# Reshaping a nanobody against a DUF1858 protein

The starting design is a nanobody (VHH) modelled against a DUF1858 domain-containing protein from Lactobacillales, where it sits on helices and their neighbouring loops.

Target sequence, possibly one domain of the protein: MIQIKATTSVYDLVQAYPEIREIMVGIGFTKIAEPGMLNSVGRFVDLTKGARLMGIPFSTIQEAFAQAGYEVITDDK

Starting nanobody: QVQLVESGGALVQPGGSLRLSCAASGFTVSSYFMRWYRQAPGKEREWVAGMFPRTGITSYEDSVKGRFTISRDDARNTVYLQMNSLKPEDTAVYYCNVLSRDSYWGQGTQVTVSS

Here is the predicted structure of the unmutated complex.
């Protein structure tokens, strides 16, 4: 699996792995995944904040990304 | 082998209801993130709804919230999309999808909302 940090901005994640934008859309992060929002707000939002905004457990986000081949790492929390 | 088979698409009048089915084989629907997408003529495919594995937490695209409900029947290994208060803009081919490293899609089922 490809490792990604929970604290990396969603902008940086999509720059490194463009398919992550489709993963984000498919789990309901539709507004932040729009190109304009991703380029602006997305530089300050990470997957931890996204899970909180959706009102779902972070472990549920980790599972969805793992199914797409991405291990979401939390290095100090 | 992974297969997804959509069914239930039909011609309905505005305000009508339909239930779409996605019969899955080769994997257990409760263990994966299951999604519905749709594609209208001349448009890109767009996400409609998703259901998270295990917990069954659901999420919806804004334009369908309150009208569409994703659900699953684990015993039949099937995912559903209940569509109420249908509008002409809901006209599209609807696709079932499982989130995985290899993308798997069904053949699609046509939903047409017209008077």
């Amino acid at each position: 699996m490809i490792q990604i940090k929970a604290t990396t901005s969603v902008y940086d994640l999509v720059q490194a792995y463009p398919e992550i934008r489709e993963i984000m859309v498919g789990i309901g992060f539709t507004k932040i995944a729009e190109p304009g929002m991703l380029n602006s707000v997305g530089r300050f939002v990470d997957l931890t904040k996204g899970a909180r905004l959706m009102g779902i457990p972070f472990s549920t986000i980790q599972e969805a990304f793992a199914q797409a081949g991405y291990e979401v790492i939390t290095d100090d929390k | 082998q992974v297969q997804l088979v959509e069914s239930g698409g039909a011609l309905v009048q505005p305000g009508g209801s339909l239930r779409l089915s996605c019969a899955a084989s080769g994997f257990t629907v409760s263990s994966y993130f299951m999604r519905w997408y749709r594609q209208a003529p001349g448009k890109e495919r767009e996400w409609v709804a998703g259901m998270f594995p295990r917990t069954g937490i659901t999420s919806y695209e804004d334009s369908v919230k309150g009208r569409f409900t994703i659900s699953r029947d684990d015993a039949r290994n099937t995912v559903y999309l209940q569509m109420n208060s249908l509008k002409p803009e809901d006209t599209a081919v609807y696709y079932c999808n499982v989130l995985s490293r290899d993308s798997y899609w069904g053949q699609g089922t046509q939903v047409t909302v017209s008077s």

All structures and binding effects here are computed, not measured. Residues are numbered sequentially along each chain, without an antibody scheme.

The nanobody's CDR1 and CDR3 form backbone hydrogen bonds to target Q67. In CDR2, F52 rests on a largely hydrophobic patch and R54 pairs with target E63. From the framework, W47 lies against the target around G26, and D62 forms a salt bridge to target K31. Each variant is compared with the parent sequence, meaning the best design so far.

## R101Y

Q: Binder R101 touches target G69 and shares a backbone hydrogen bond with Q67. Is tyrosine here good or bad for binding?

A: Very bad, the prediction says. No reliable pose emerges, so the cause is uncertain, though a rigid ring may fit poorly where flexible arginine lies.

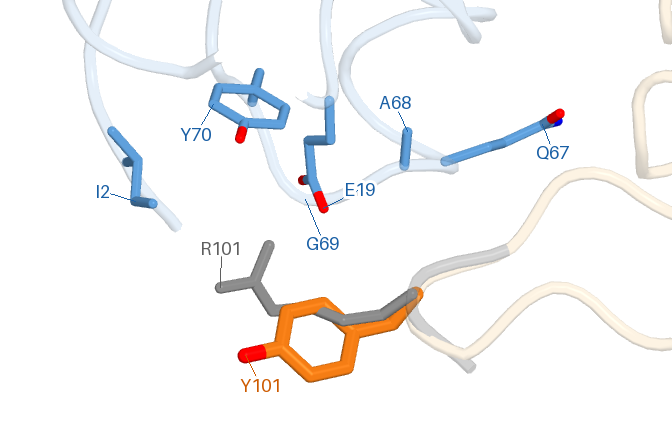
R101Y laid onto the parent pose near target Q67, A68 and G69, with the old side chain gray, the new one orange and target residues blue. Here and below, any dashes link polar atoms that lie close in one sampled model; the discussion ignores those that don't recur across predictions.

## L99H+S100Q

Q: Binder L99 nestles against target I23, A64 and A68, while S100 grazes Q67 and A68. Does L99H+S100Q undermine what the parent sequence does well?

A: Yes, predicted binding suffers badly, and the nanobody cannot be placed with confidence. Polar histidine may suit this hydrophobic surface poorly, but either swap could be responsible.

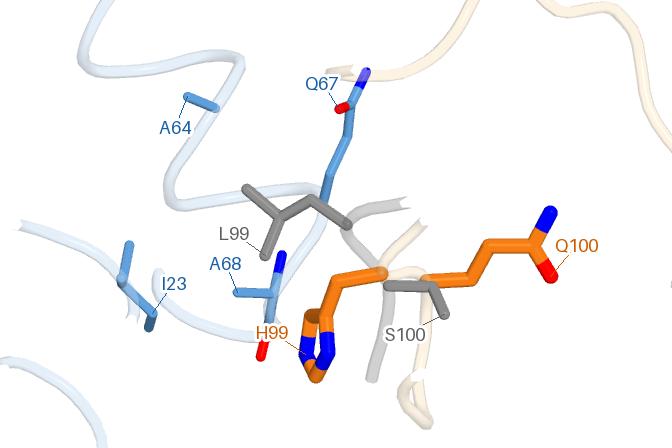
L99H+S100Q overlaid on the parent pose beside target I23, A64, Q67 and A68.

## Y32I+S59N

Q: Binder Y32 leans on target Q67, and S59 brushes I27 and G28. With Y32I+S59N, is binding tightened or loosened?

A: Seemingly neither in the model, so the parent sequence stays. I32 still meets target Q67, suggesting the ring is dispensable. N59 adds a hydrogen bond to the backbone of target I27, without evident benefit.

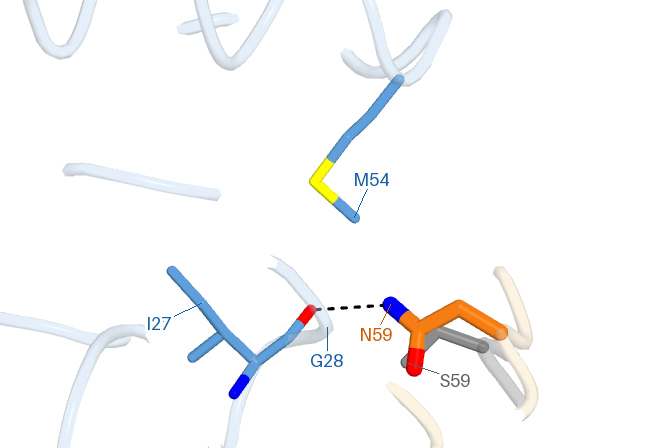
S59N beside target I27, G28 and M54.

## S59D+S100R

Q: Binder S59 only skims target I27 and G28, as S100 does Q67 and A68. Is S59D+S100R good or bad for binding?

A: Bad, by a wide predicted margin, with no dependable pose. Charges at these sites may be costly to shield from water, though the two effects cannot be separated.

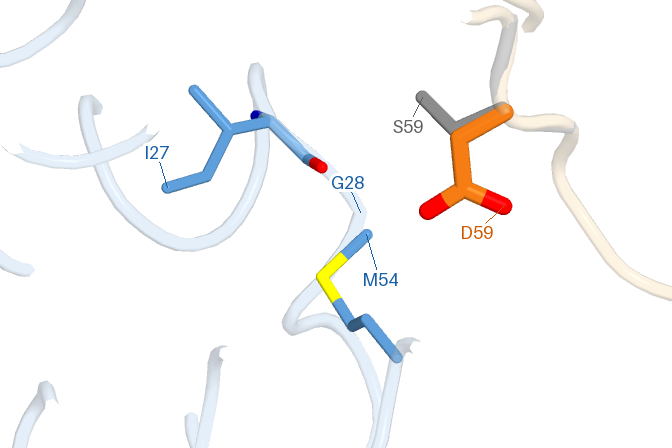
S59D placed on the parent pose near target I27, G28 and M54.

## L99T

Q: Does L99T alone undermine the binder's fit against target I23, A64 and A68?

A: Yes, modelled binding falls sharply and the placement becomes uncertain. Threonine is shorter and more polar than leucine, so it probably covers these nonpolar residues poorly.

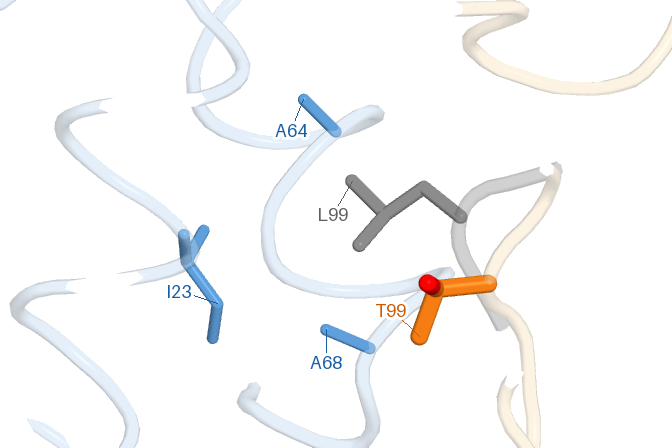
L99T on the parent pose, facing target I23, A64 and A68.

## F33T

Q: Binder F33 presses on target G26 and I27 and makes a backbone hydrogen bond to Q67. With F33T, is binding tightened or loosened?

A: Greatly tightened, by the look of the prediction, and this variant becomes the parent sequence. T33 gives up the ring's contacts but keeps the backbone bond, while binder R35 gains a hydrogen bond to the backbone of target G26. The smaller side chain may give R35 room to settle.

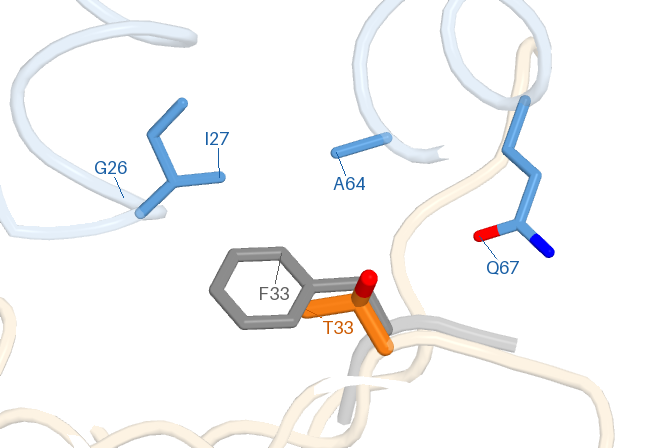
F33T with target G26, I27, A64 and Q67.

## S31T+Y32F

Q: Binder S31 makes a backbone hydrogen bond to target Q67, which Y32 also touches. Is S31T+Y32F good or bad for binding?

A: Neither, as computed, and the swaps are not kept. Both contacts survive, plausibly because neither needs the original side chain, although binder R101 loses a contact with target A68.

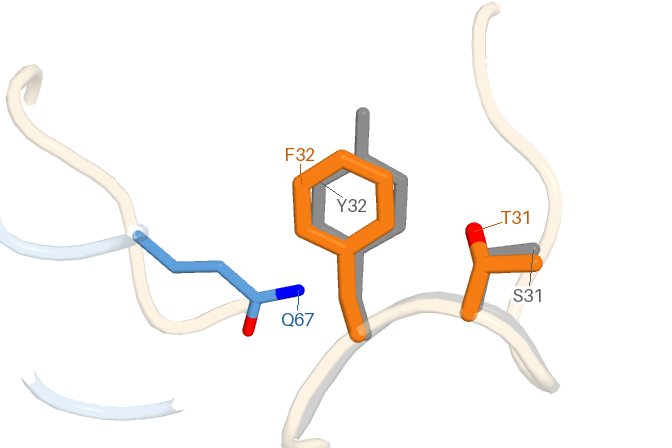
S31T+Y32F around target Q67.

## I57L+S100Y

Q: Binder I57 rests on target P57, and S100 lies at the fringe of Q67 and A68. Does I57L+S100Y undermine the parent sequence?

A: Yes, it is predicted to bind far worse, with no trustworthy pose. Tyrosine may crowd a site where serine fits, but the reshaped side chain at 57 could also matter.

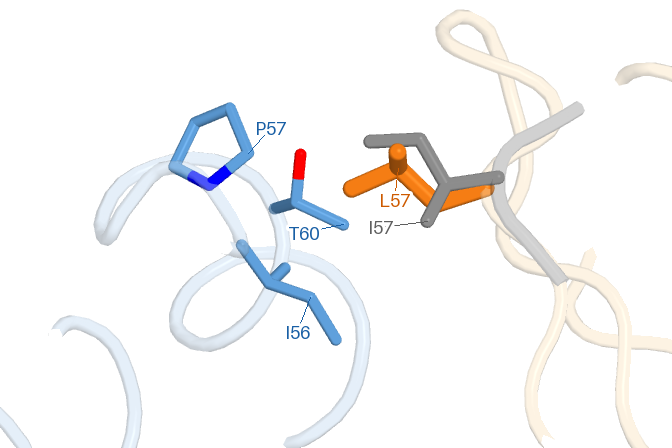
I57L superimposed on the parent pose near target I56, P57 and T60.

## S59L

Q: Binder S59 makes only glancing contact with target I27 and G28. Does S59L tighten or loosen binding?

A: It loosens it considerably in the model, even though L59 reaches target M54 and I56. Those added hydrophobic contacts do not explain the loss.

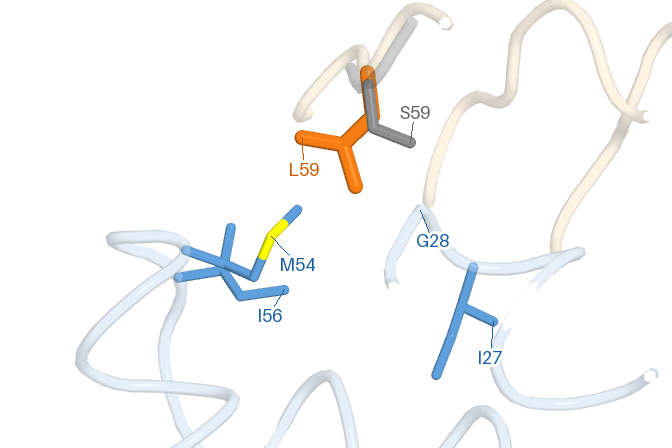
S59L among target I27, G28, M54 and I56.

## I57W

Q: Binder I57 sits against target P57. Is the much larger tryptophan good or bad here?

A: Bad for predicted binding. W57 spreads over target G55, I56 and P57, binder F52 reaches target M54, and binder S59 hydrogen-bonds to the backbone of target I27. The contacts leave the decline unexplained, though accommodating the ring may strain the fit.

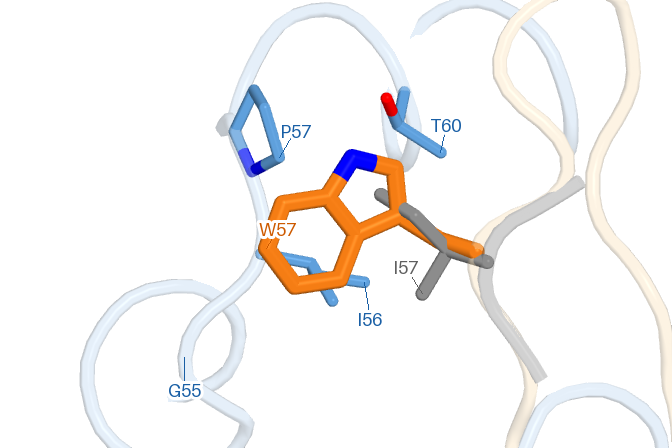
I57W alongside target G55, I56, P57 and T60.

## L99R

Q: In the current parent sequence, L99 covers target A64 and A68. Does L99R undermine that arrangement?

A: Yes, expected binding drops steeply, and no convincing pose remains. Alanines offer nothing to balance a charge, which probably makes arginine a poor partner.

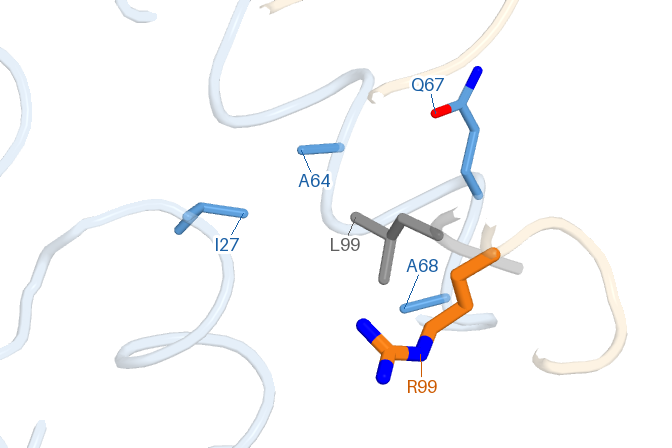
L99R set onto the parent pose by target I27, A64, Q67 and A68.

## R54K+I57V

Q: Binder R54 forms a salt bridge with target E63, and I57 touches P57. With R54K+I57V, is binding tightened or loosened?

A: Loosened, by the look of the model. K54 keeps the salt bridge, while V57 meets target I56 instead of P57. Either lysine's different geometry or valine's shorter reach might account for it.

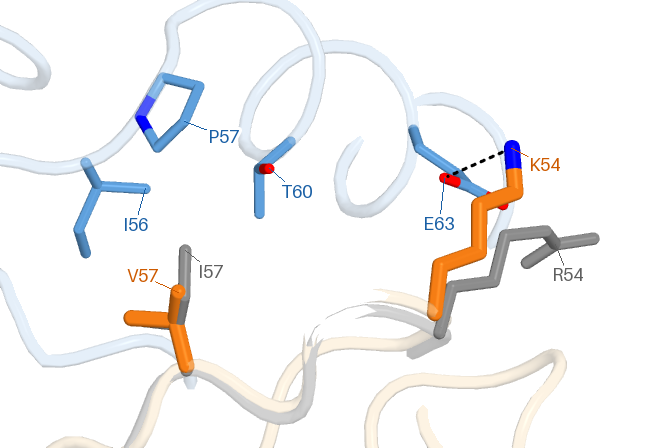
R54K+I57V with target I56, P57, T60 and E63.

## T33R+F52L

Q: Binder T33 has a backbone hydrogen bond to target Q67, and F52 fits among I27, I56, T60, I61 and A64. Is T33R+F52L good or bad for binding?

A: Very bad, as predicted, and the pose is unresolved. Leucine may underfill the patch, arginine may bring unwelcome bulk back to position 33, or both.

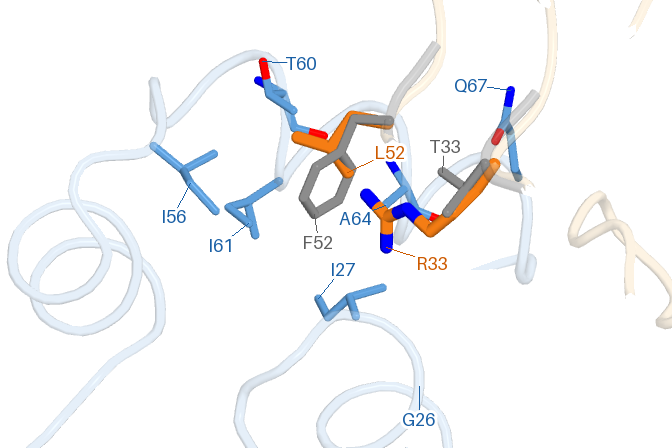
T33R+F52L laid over the parent pose near target I27, I56, I61, A64 and Q67.

## L99P+S100R

Q: Binder L99 lies on target A64 and A68, while S100 scarcely reaches Q67 and A68. Does L99P+S100R undermine this part of the interface?

A: Yes, computed binding is far poorer, with no clear placement. Proline could distort the CDR3 backbone, and arginine may add trouble of its own.

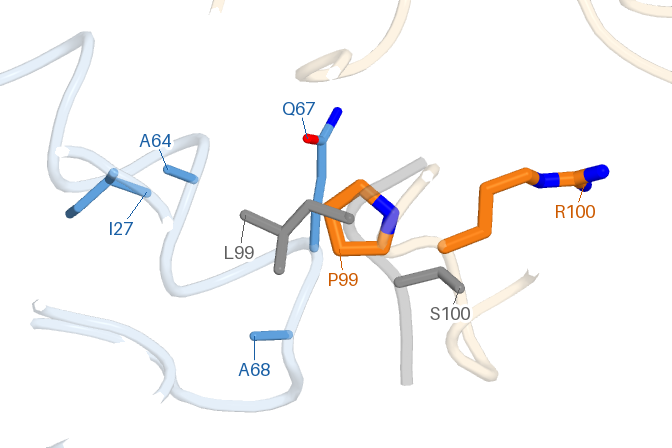
L99P+S100R on the parent pose, next to target A64, Q67 and A68.

## L99V

Q: L99V keeps a hydrophobic binder residue where leucine meets target A64 and A68. Is binding tightened or loosened?

A: Much loosened, according to the prediction, and the pose is unreliable. Hydrophobicity alone seems insufficient, so leucine's length and shape probably matter too.

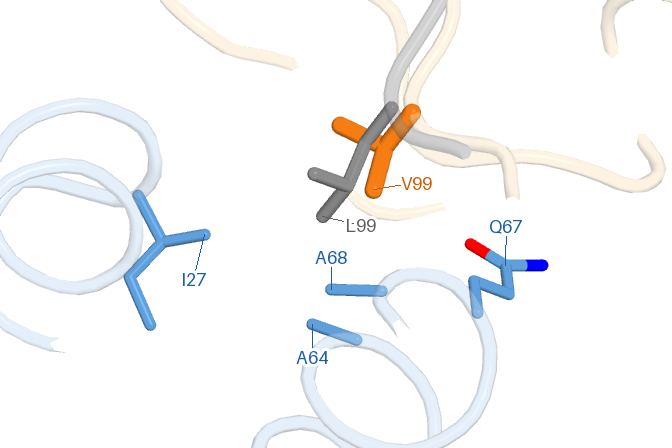
L99V overlaid on the parent pose near target I27, A64 and A68.

## S31A+P53G

Q: Binder S31 has a backbone hydrogen bond to target Q67, and P53 rests against E63. Is S31A+P53G good or bad for binding?

A: Good, the prediction says, and both swaps are kept. A31 retains the backbone bond, while G53 has no lasting target contact. Binder T33 gains a further hydrogen bond to target Q67, and binder T55 now touches target T60. Glycine may let CDR2 settle differently, but neither swap is tested alone.

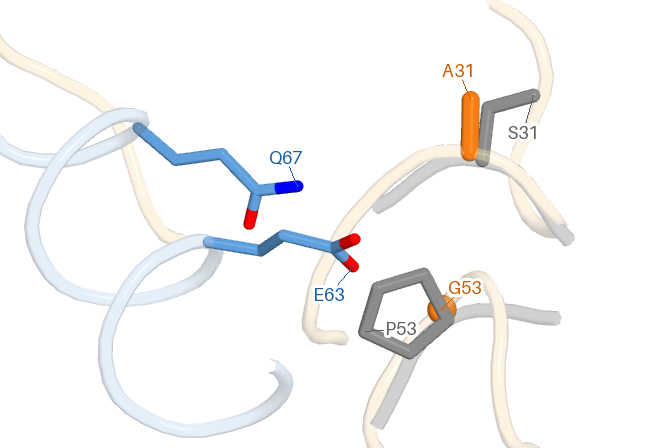
S31A+P53G beside target E63 and Q67.

## What this target wants

The best design is S31A+F33T+P53G. It is predicted to bind far better than the starting nanobody, through a confidently modelled interface.

Final sequence: QVQLVESGGALVQPGGSLRLSCAASGFTVSAYTMRWYRQAPGKEREWVAGMFGRTGITSYEDSVKGRFTISRDDARNTVYLQMNSLKPEDTAVYYCNVLSRDSYWGQGTQVTVSS

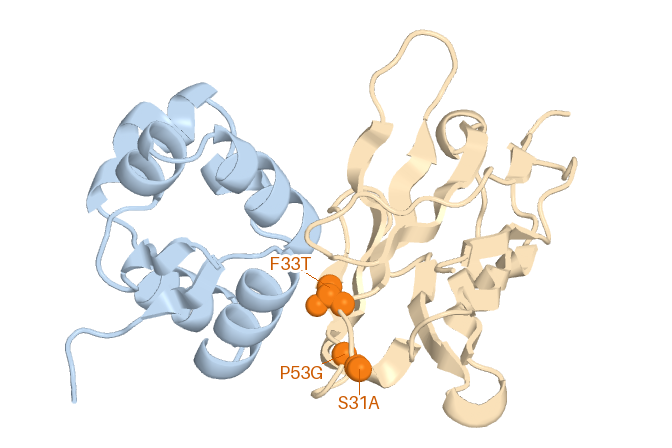
The whole final complex, with the target pale blue, the binder pale orange and the side chains changed by S31A+F33T+P53G as orange spheres.

The predictions favor a binder that keeps aromatic F52 on the patch around target I27, I56 and I61, aromatic W47 near target G26, and leucine at 99 over target A64 and A68. Polar contacts complete the interface: binder R35 and W47 bond to the backbone of target G26, binder R54 and D62 pair with target E63 and K31, and binder positions 31, 33 and 101 hold target Q67 through backbone bonds.

They also favor small, polar threonine over phenylalanine at 33, and alanine at 31 together with glycine at 53, while position 32 appears to tolerate other hydrophobic side chains. They argue against replacing L99 and against tyrosine at 101, leucine at 59 or tryptophan at 57, even where extra bulk adds contacts. Enlarging S100 also looks risky, although it is only ever tried alongside another swap.